# Designing a nanobody against a cyanobacterial DUF7734 protein

The target is a DUF7734 domain-containing protein from Cyanobacterium.

Target sequence, possibly one domain of the protein: MNNLLFKIEEYSKDNPQLVVVVQAQDNGQNLEIMTFRGFSSNLTGATEYDPDLPVLSSSGIILSVDLLQAPYNPVNPQYIQQNLTPAQFEANFLS

Starting nanobody (VHH) binder, numbered sequentially along the chain: DVQLVESGGGLVQPGGSLRLSCAASGRTDSLYTMGWFRQAPGKEREFIGAILWGAGSAYYALSEKGRFTISRDNSKNTLYLQMNSLRPEDTAVYYCAASILFGGEDSDEFAYWGQGTLVTVSS

Predicted complex (target, then binder):
């Protein structure tokens, strides 16, 4: 069910010049997740890093996906595509 | 302002290992990427790899083939570079760098720099 983030991570390995920013909701909290070169980082609030914990739980919901040129500048982002739904991203970039 | 101080450089024999440290201080709450570059004599500054500070995930130059590992101390503002199987061509000044951007590999994408630590690989 939550394999979309895994697919996004694989996409980012195949496209090392791109950053994928994911807006998600997990346990009632809004999360911003950045995926780059196969690794996902939670950009929402700096907390302790634990490599054994997923950035998005199995019940987390991806709301939208942005595609950007690396590096990601949150003050002046360089979007290639913005506000894609999960279905749009899958149809246009993962197929 | 941000200050970066490298340490751990020195003379090491071919095949040896060395761990470099970079202590960050100042306004580090606005930094998203910290990484390592090196510059051998007569060459351009070369990206080695970096870590996304908030998540602790490291990424490396596409040319890097697994001899170097970047890590951080979760309890401190310290970045590490573990170098294994060192060769004479690894002789360089190694720089710590930091950025307000997420990701990046070009030196102009990093706003803050340490003064460097010399690593010499020689018999």
């Amino acid at each position: 069910m939550n394999n979309l983030l895994f697919k996004i991570e694989e996409y980012s390995k195949d496209n090392p010049q791109l950053v994928v920013v994911v807006q998600a909701q997990d346990n009632g909290q809004n999360l911003e997740i950045m995926t780059f070169r196969g690794f996902s980082s939670n950009l929402t609030g700096a907390t302790e890093y634990d490599p054994d914990l997923p950035v998005l739980s199995s019940s987390g919901i991806i709301l939208s996906v942005d595609l950007l040129q690396a590096p990601y500048n949150p003050v002046n982002p360089q979007y290639i595509q913005q506000n894609l739904t999960p279905a749009q991203f899958e149809a246009n970039f993962l197929s | 302002d941000v200050q970066l101080v490298e340490s751990g450089g020195g003379l090491v024999q071919p095949g040896g290992s060395l761990r470099l440290s970079c202590a960050a201080s100042g306004r580090t709450d606005s930094l998203y990427t910290m990484g390592w570059f090196r510059q051998a004599p007569g060459k351009e500054r070369e990206f080695i790899g970096a870590i996304l500070w908030g998540a602790g995930s490291a990424y490396y130059a596409l040319s890097e083939k697994g001899r170097f590992t970047i890590s951080r101390d979760n309890s401190k503002n310290t970045l590490y570079l573990q170098m294994n199987s060192l060769r004479p061509e690894d002789t360089a000044v190694y720089y710590c760098a930091a950025s307000i951007l997420f990701g990046g590999e070009d030196s102009d994408e990093f706003a803050y720099w340490g003064q460097g630590t010399l690593v010499t690989v020689s018999s």

Every structure and binding outcome here is a computed prediction, with no measurement behind it.

## CDR3 and the neighbouring binder loops

Step 1. The binder's F102, in CDR3, rests against target residues M34, L43, Y72 and P74, and its backbone hydrogen-bonds to that of Y72. If you try F102→Y, what outcome for binding do you anticipate?

Prediction: Essentially no change. Tyrosine keeps the same partners and the backbone bond, which suggests that the site accepts the extra hydroxyl but gains little from it. The starting sequence remains the best design so far, and only an improvement replaces it.

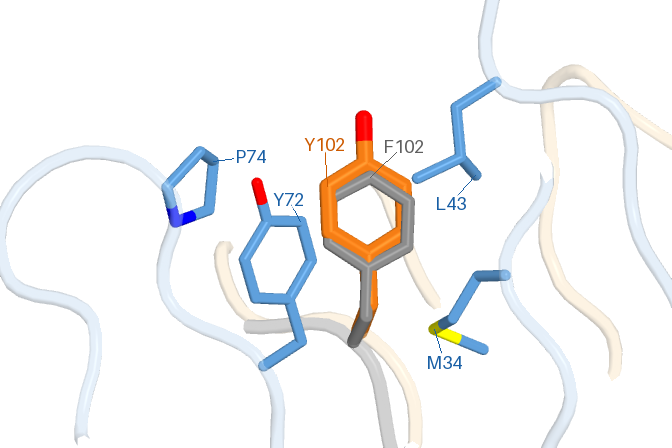
F102→Y beside target M34, L43, Y72 and P74, with the old side chain in gray, the new one in orange and target residues in blue. In every panel, a dashed line is a polar contact in that particular model; the description keeps to bonds found in a majority of the models.

Step 2. The binder's A58, in CDR2, grazes target F39, while its E109, in CDR3, lies against target P71. Would you keep the A58→L/E109→W variant or drop it?

Prediction: Drop it; modelled binding suffers. The variant has no reliable placement on the target. Both side chains grow, so crowding is plausible, but either mutation could be responsible.

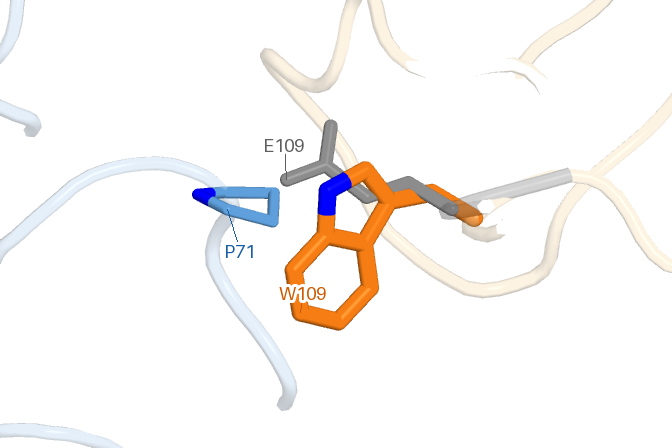
E109→W beside target P71.

Step 3. The binder's S30, in CDR1, makes no lasting contact, whereas its F102 meets target M34, L43, Y72 and P74. How would you summarise the binding consequence of S30→I/F102→Y?

Prediction: Binding is about the same. I30 also fails to engage the target, and Y102 repeats the phenylalanine's contacts. The added hydrophobic group at position 30 apparently has no target surface to cover.

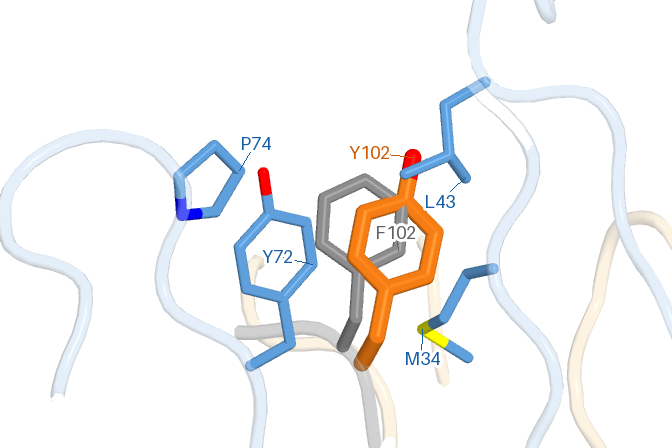
F102→Y among target M34, L43, Y72 and P74.

## CDR2 and CDR3 along the target's strands

Step 4. The binder's A58 only brushes F39, on a target strand. Does A58→T hurt binding?

Prediction: No, computed binding is essentially unchanged. Threonine adds a branch and a hydroxyl, yet its contact with F39 is just as faint. The mutation is not carried into the next step.

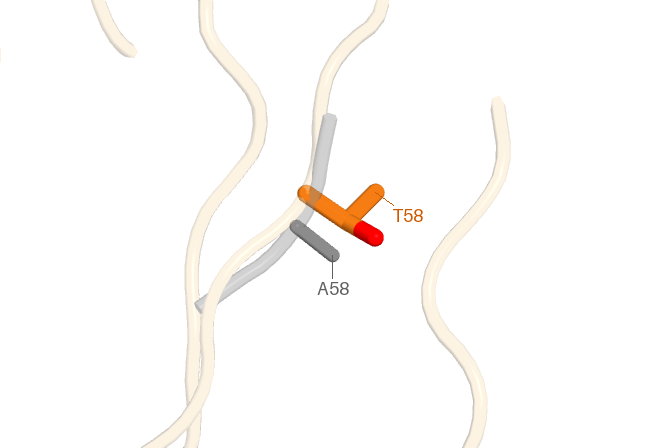
A58→T, with no target residue near enough to be drawn.

Step 5. The binder's G56, in CDR2, lightly touches target Y49, and its F102 occupies the patch formed by target M34, L43, Y72 and P74. What would you expect from G56→V/F102→R?

Prediction: A decline, with no dependable bound structure. Arginine brings a charge to a largely nonpolar patch, and valine restricts a backbone that glycine leaves flexible. Either could explain the loss.

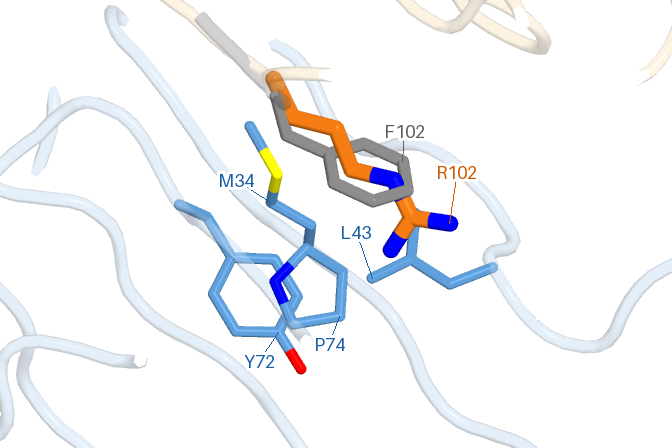
F102→R with target M34, L43, Y72 and P74.

Step 6. The binder's Y59, in CDR2, leans on target F36 and R37, and its E105, in CDR3, forms a salt bridge with that same arginine. Is Y59→R/E105→D a variant to keep or to drop?

Prediction: Drop it; modelled binding suffers badly, and the binder's position becomes uncertain. R59 may repel target R37, while the shorter aspartate may struggle to reach it. This pair cannot separate the two effects.

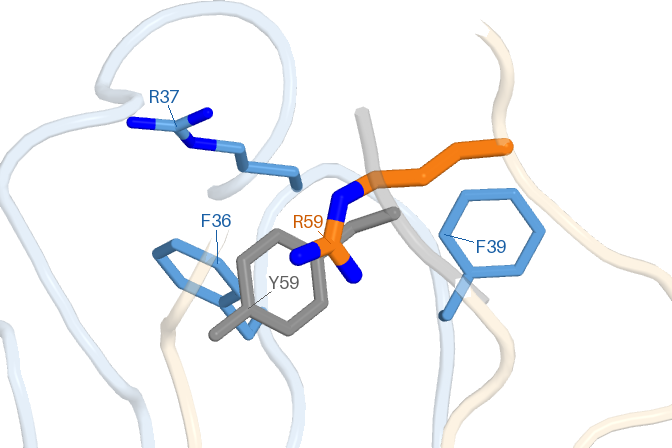
Y59→R near target F36, R37 and F39.

Step 7. The binder's Y59 contacts target F36 and R37, and its F102 contacts target M34, L43, Y72 and P74. How would you sum up the effect of Y59→F/F102→D?

Prediction: Greatly reduced binding, with no trustworthy contacts to inspect. Burying aspartate's charge among nonpolar side chains is probably costly. Losing the hydroxyl at position 59 looks milder, but it is not tested alone.

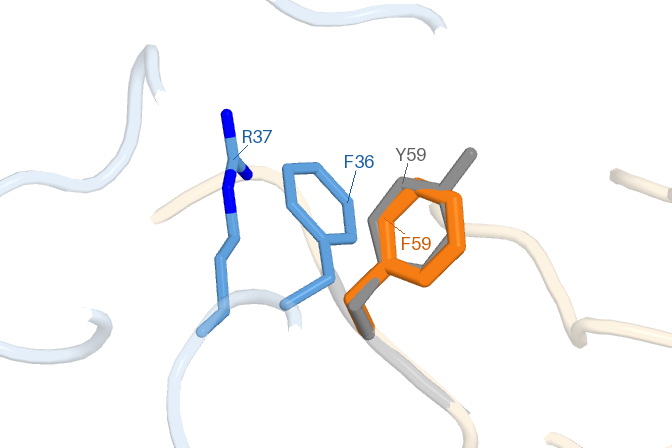
Y59→F near target F36 and R37, with the variant laid onto the earlier design's pose.

Step 8. Target R37 meets both the binder's E105 and its Y59, which also touches target F36. Does Y59→A/E105→S hurt binding?

Prediction: Yes, it hurts computed binding severely, and no convincing complex emerges. The small replacements remove an aromatic ring and a negative charge together. This suggests that the packing, the salt bridge or both help hold the binder near R37.

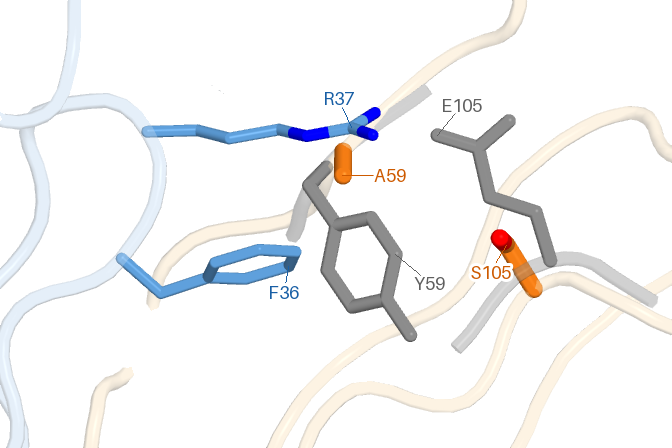
Y59→A/E105→S near target F36 and R37, superimposed on the earlier design's pose.

Step 9. The binder's S57, in CDR2, sits against target F39, and its F102 against target M34, L43, Y72 and P74. If you try S57→N/F102→Y, what do you anticipate?

Prediction: An improvement. N57 still meets F39, and Y102 preserves the packing and the backbone bond to Y72. Since F102→Y alone changes little in step 1, the gain points to asparagine, at least alongside Y102. Its longer polar side chain may fit better, although the unchanged partners do not show why. This becomes the best design so far, and both mutations carry forward.

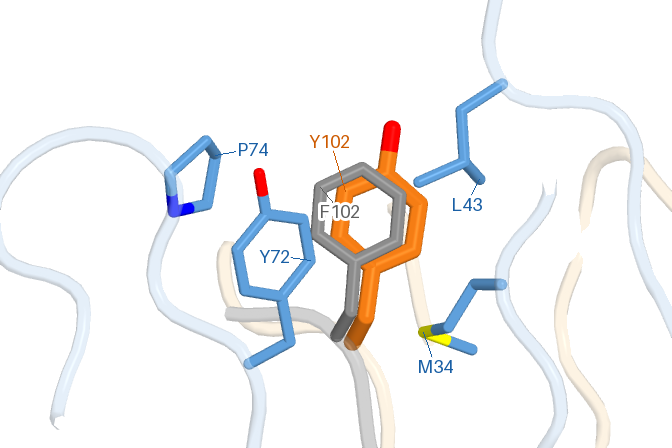
F102→Y against target M34, L43, Y72 and P74.

## CDR3 at the target loop around P71

Step 10. The binder's G103, in CDR3, makes only glancing contact with target F36 and P71. Would you keep G103→M or drop it?

Prediction: Drop it; expected binding falls sharply, and the variant cannot be placed with confidence. Glycine's light contact need not mean there is room to spare. A side chain here may collide with the target or disturb a loop shape that depends on glycine.

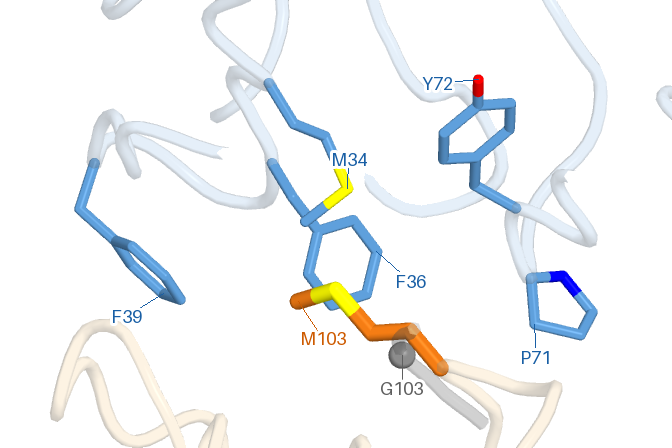
G103→M laid onto the earlier design's pose, among target M34, F36, F39, P71 and Y72.

Step 11. The binder again has G103 skimming target F36 and P71. How would you describe the consequence of G103→W?

Prediction: Greatly reduced binding, again without a well-defined complex. Flexible methionine and rigid tryptophan each fail as single mutations, so the likely problem is added bulk or the loss of glycine's backbone freedom.

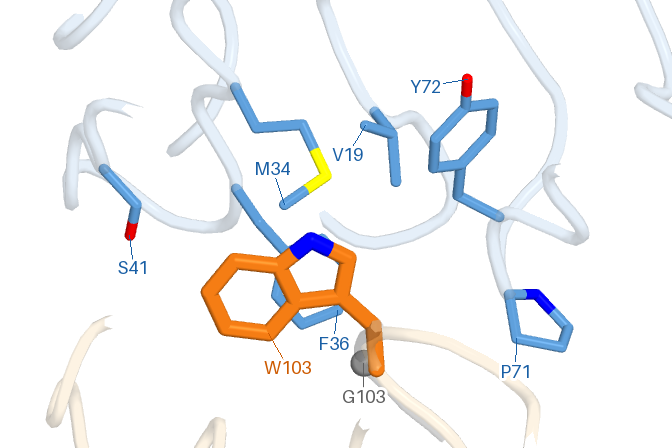
G103→W with target V19, M34, F36, S41, P71 and Y72.

Step 12. The binder's E109 rests on target P71. Does E109→D hurt binding?

Prediction: No, modelled binding hardly moves. Aspartate keeps the charge and still reaches P71, so glutamate's extra length seems unnecessary. With nothing gained, E109 stays.

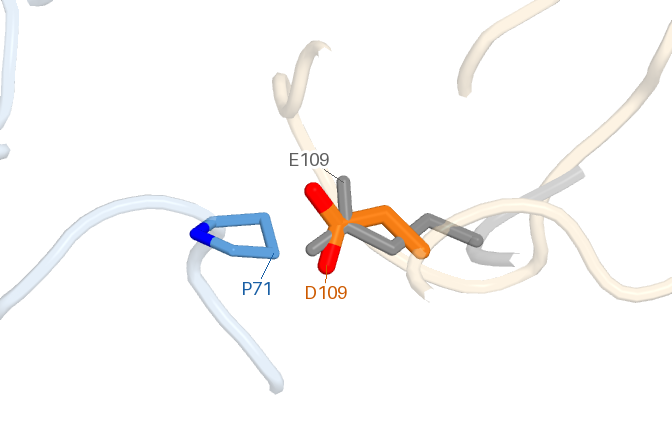
E109→D next to target P71.

Step 13. The binder's N57 touches target F39, and its L101, in CDR3, lies along target P71 and N73. What outcome would you expect from N57→S/L101→T?

Prediction: A steep decline, leaving no reliable bound arrangement. Reverting position 57 alone would recreate the step 1 variant, which is about level with the start. The size of this loss therefore suggests that T101 contributes, perhaps because a shorter, more polar side chain covers the proline poorly.

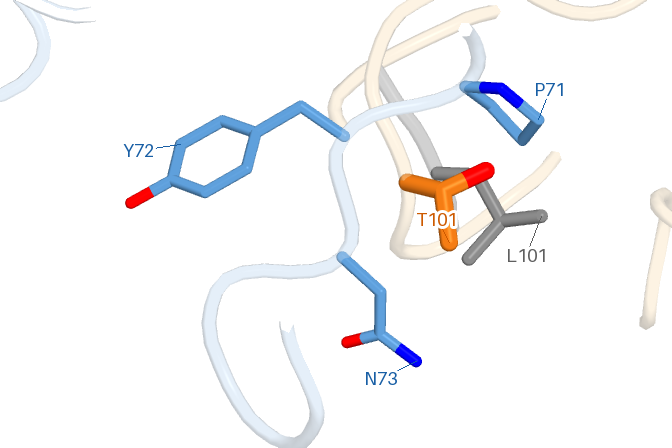
L101→T beside target P71, Y72 and N73.

Step 14. The binder's L101 contacts target P71 and N73, with its N57 still in place. Would you keep or drop L101→W?

Prediction: Drop it; computed binding weakens. Tryptophan reaches the same partners, so lost contacts do not explain the result. Leucine's size and shape may simply match this loop better than a broad, rigid ring does.

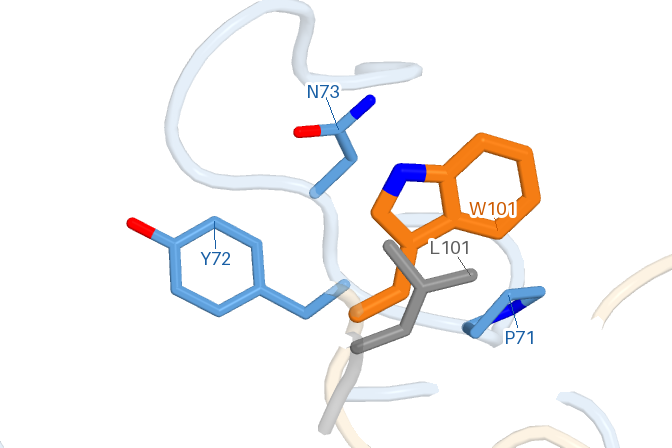
L101→W beside target P71, Y72 and N73.

## CDR2 and CDR1 at the rim

Step 15. In the best design so far, which carries N57 and Y102, the binder's A58 grazes target F39. How would you summarise the consequence of A58→T here?

Prediction: Enhanced binding, and T58 is carried forward. Threonine still scarcely reaches F39, so the contacts offer no explanation. The same mutation is neutral in step 4, which suggests that its effect depends on the surrounding sequence, possibly through the way it shapes CDR2 beside N57.

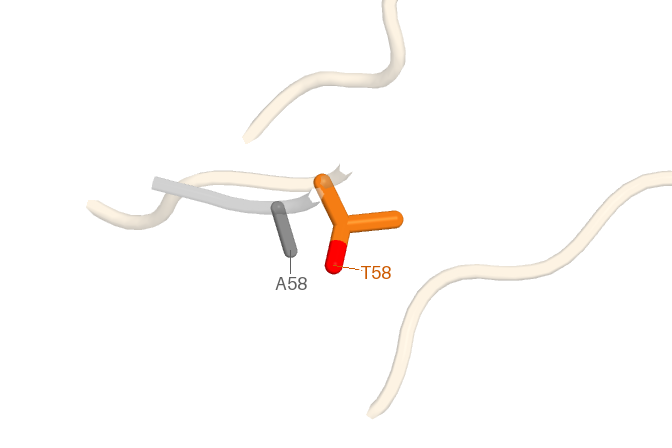
A58→T, with no target residue within drawing distance.

Step 16. In the binder's CDR1, L31 has no persistent target contact, while Y32 rests against target P74. Does L31→I/Y32→A hurt binding?

Prediction: No, it helps modelled binding. Neither new residue holds a contact with the target, so the gain comes despite losing the tyrosine's packing on P74. Removing that ring might let nearby loops settle better, but neither mutation can be credited alone. Both join the best design so far.

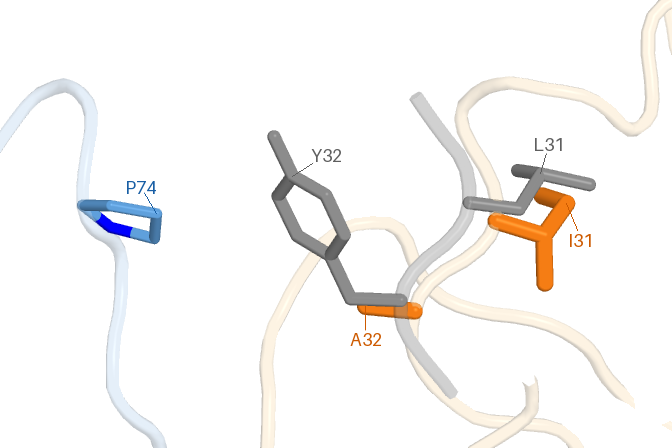
L31→I/Y32→A with target P74.

## The binder's aromatic contacts and CDR3 glycines

Step 17. The binder's Y59 now lies against target F36 and F39, and its G103 brushes target F36, A70 and P71. If you try Y59→V/G103→L, what do you anticipate?

Prediction: A large decline, with no credible placement on the target. Leucine at 103 may cause the same trouble as methionine and tryptophan. Valine also removes aromatic surface at 59, and its share of the loss is unknown.

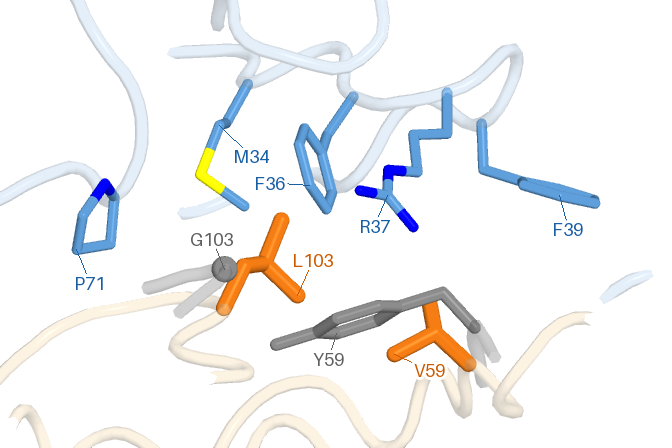
Y59→V/G103→L among target M34, F36, R37, F39 and P71.

Step 18. The binder's Y102 nestles among target M34, L43, Y72 and P74, with a backbone bond to Y72, while its G104 just reaches target P71. Would you keep Y102→L/G104→W or drop it?

Prediction: Drop it; expected binding suffers heavily, and the bound structure is unresolved. Leucine is hydrophobic but lacks the flat ring, and tryptophan may crowd or distort CDR3. The two possible causes cannot be told apart here.

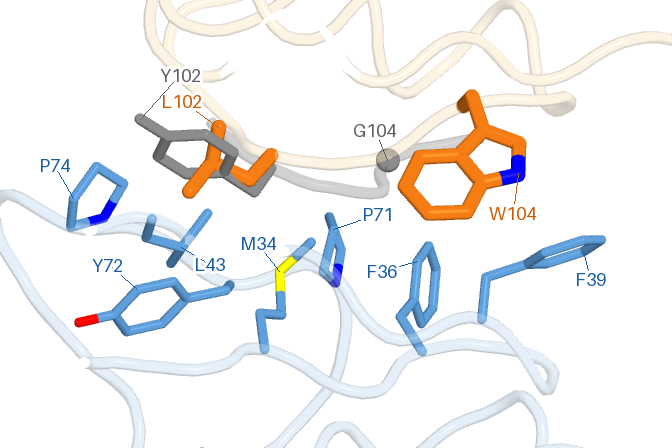
Y102→L/G104→W with target M34, F36, F39, L43, P71, Y72 and P74.

## The whole interface

The best design overall is: DVQLVESGGGLVQPGGSLRLSCAASGRTDSIATMGWFRQAPGKEREFIGAILWGAGNTYYALSEKGRFTISRDNSKNTLYLQMNSLRPEDTAVYYCAASILYGGEDSDEFAYWGQGTLVTVSS

It carries L31→I/Y32→A/S57→N/A58→T/F102→Y, from steps 9, 15 and 16. Its predicted binding is far better than that of the starting design, and its interface is modelled with moderate confidence.

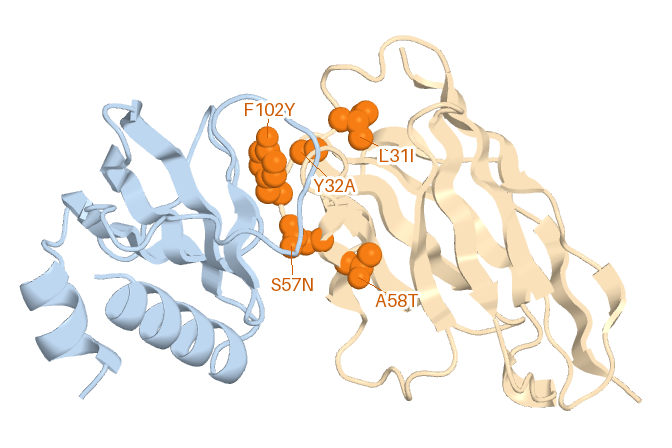
The final complex, with the target in pale blue, the binder in pale orange and side chains that differ from the start as orange spheres.

## What this target wants from a binder

In CDR3, the predictions favor an aromatic ring at binder position 102, covering target M34, L43, Y72 and P74 while the backbone bonds to Y72. Phenylalanine and tyrosine serve about equally. Next to it they favor leucine at 101, against target P71 and N73, and glycine at 103. The binder's E105 supplies a salt bridge to target R37, and its position 109 accepts either acidic residue against target P71.

In CDR2, the favored design sets the binder's L52 against target M34 and F39, and its Y59 against target F36 and F39. Its N57 meets F39 and, in the final model, hydrogen-bonds to target S41. Threonine at 58 is predicted to help once N57 and Y102 are present. The framework adds a backbone hydrogen bond from Y60 to target R37, and L62 touches target P16, though neither these nor L52 are tested by mutation. In CDR1, I31 and A32 are favored as a pair, without steady target contact.

The predictions argue most directly against bulky side chains at binder position 103 and tryptophan at 101. Variants that lose the ring at 102, replace Y59 or E105, put threonine at 101, or add bulk through G56→V, G104→W or A58→L/E109→W also fare worse, but these warnings come from paired mutations and are less certain for any one position.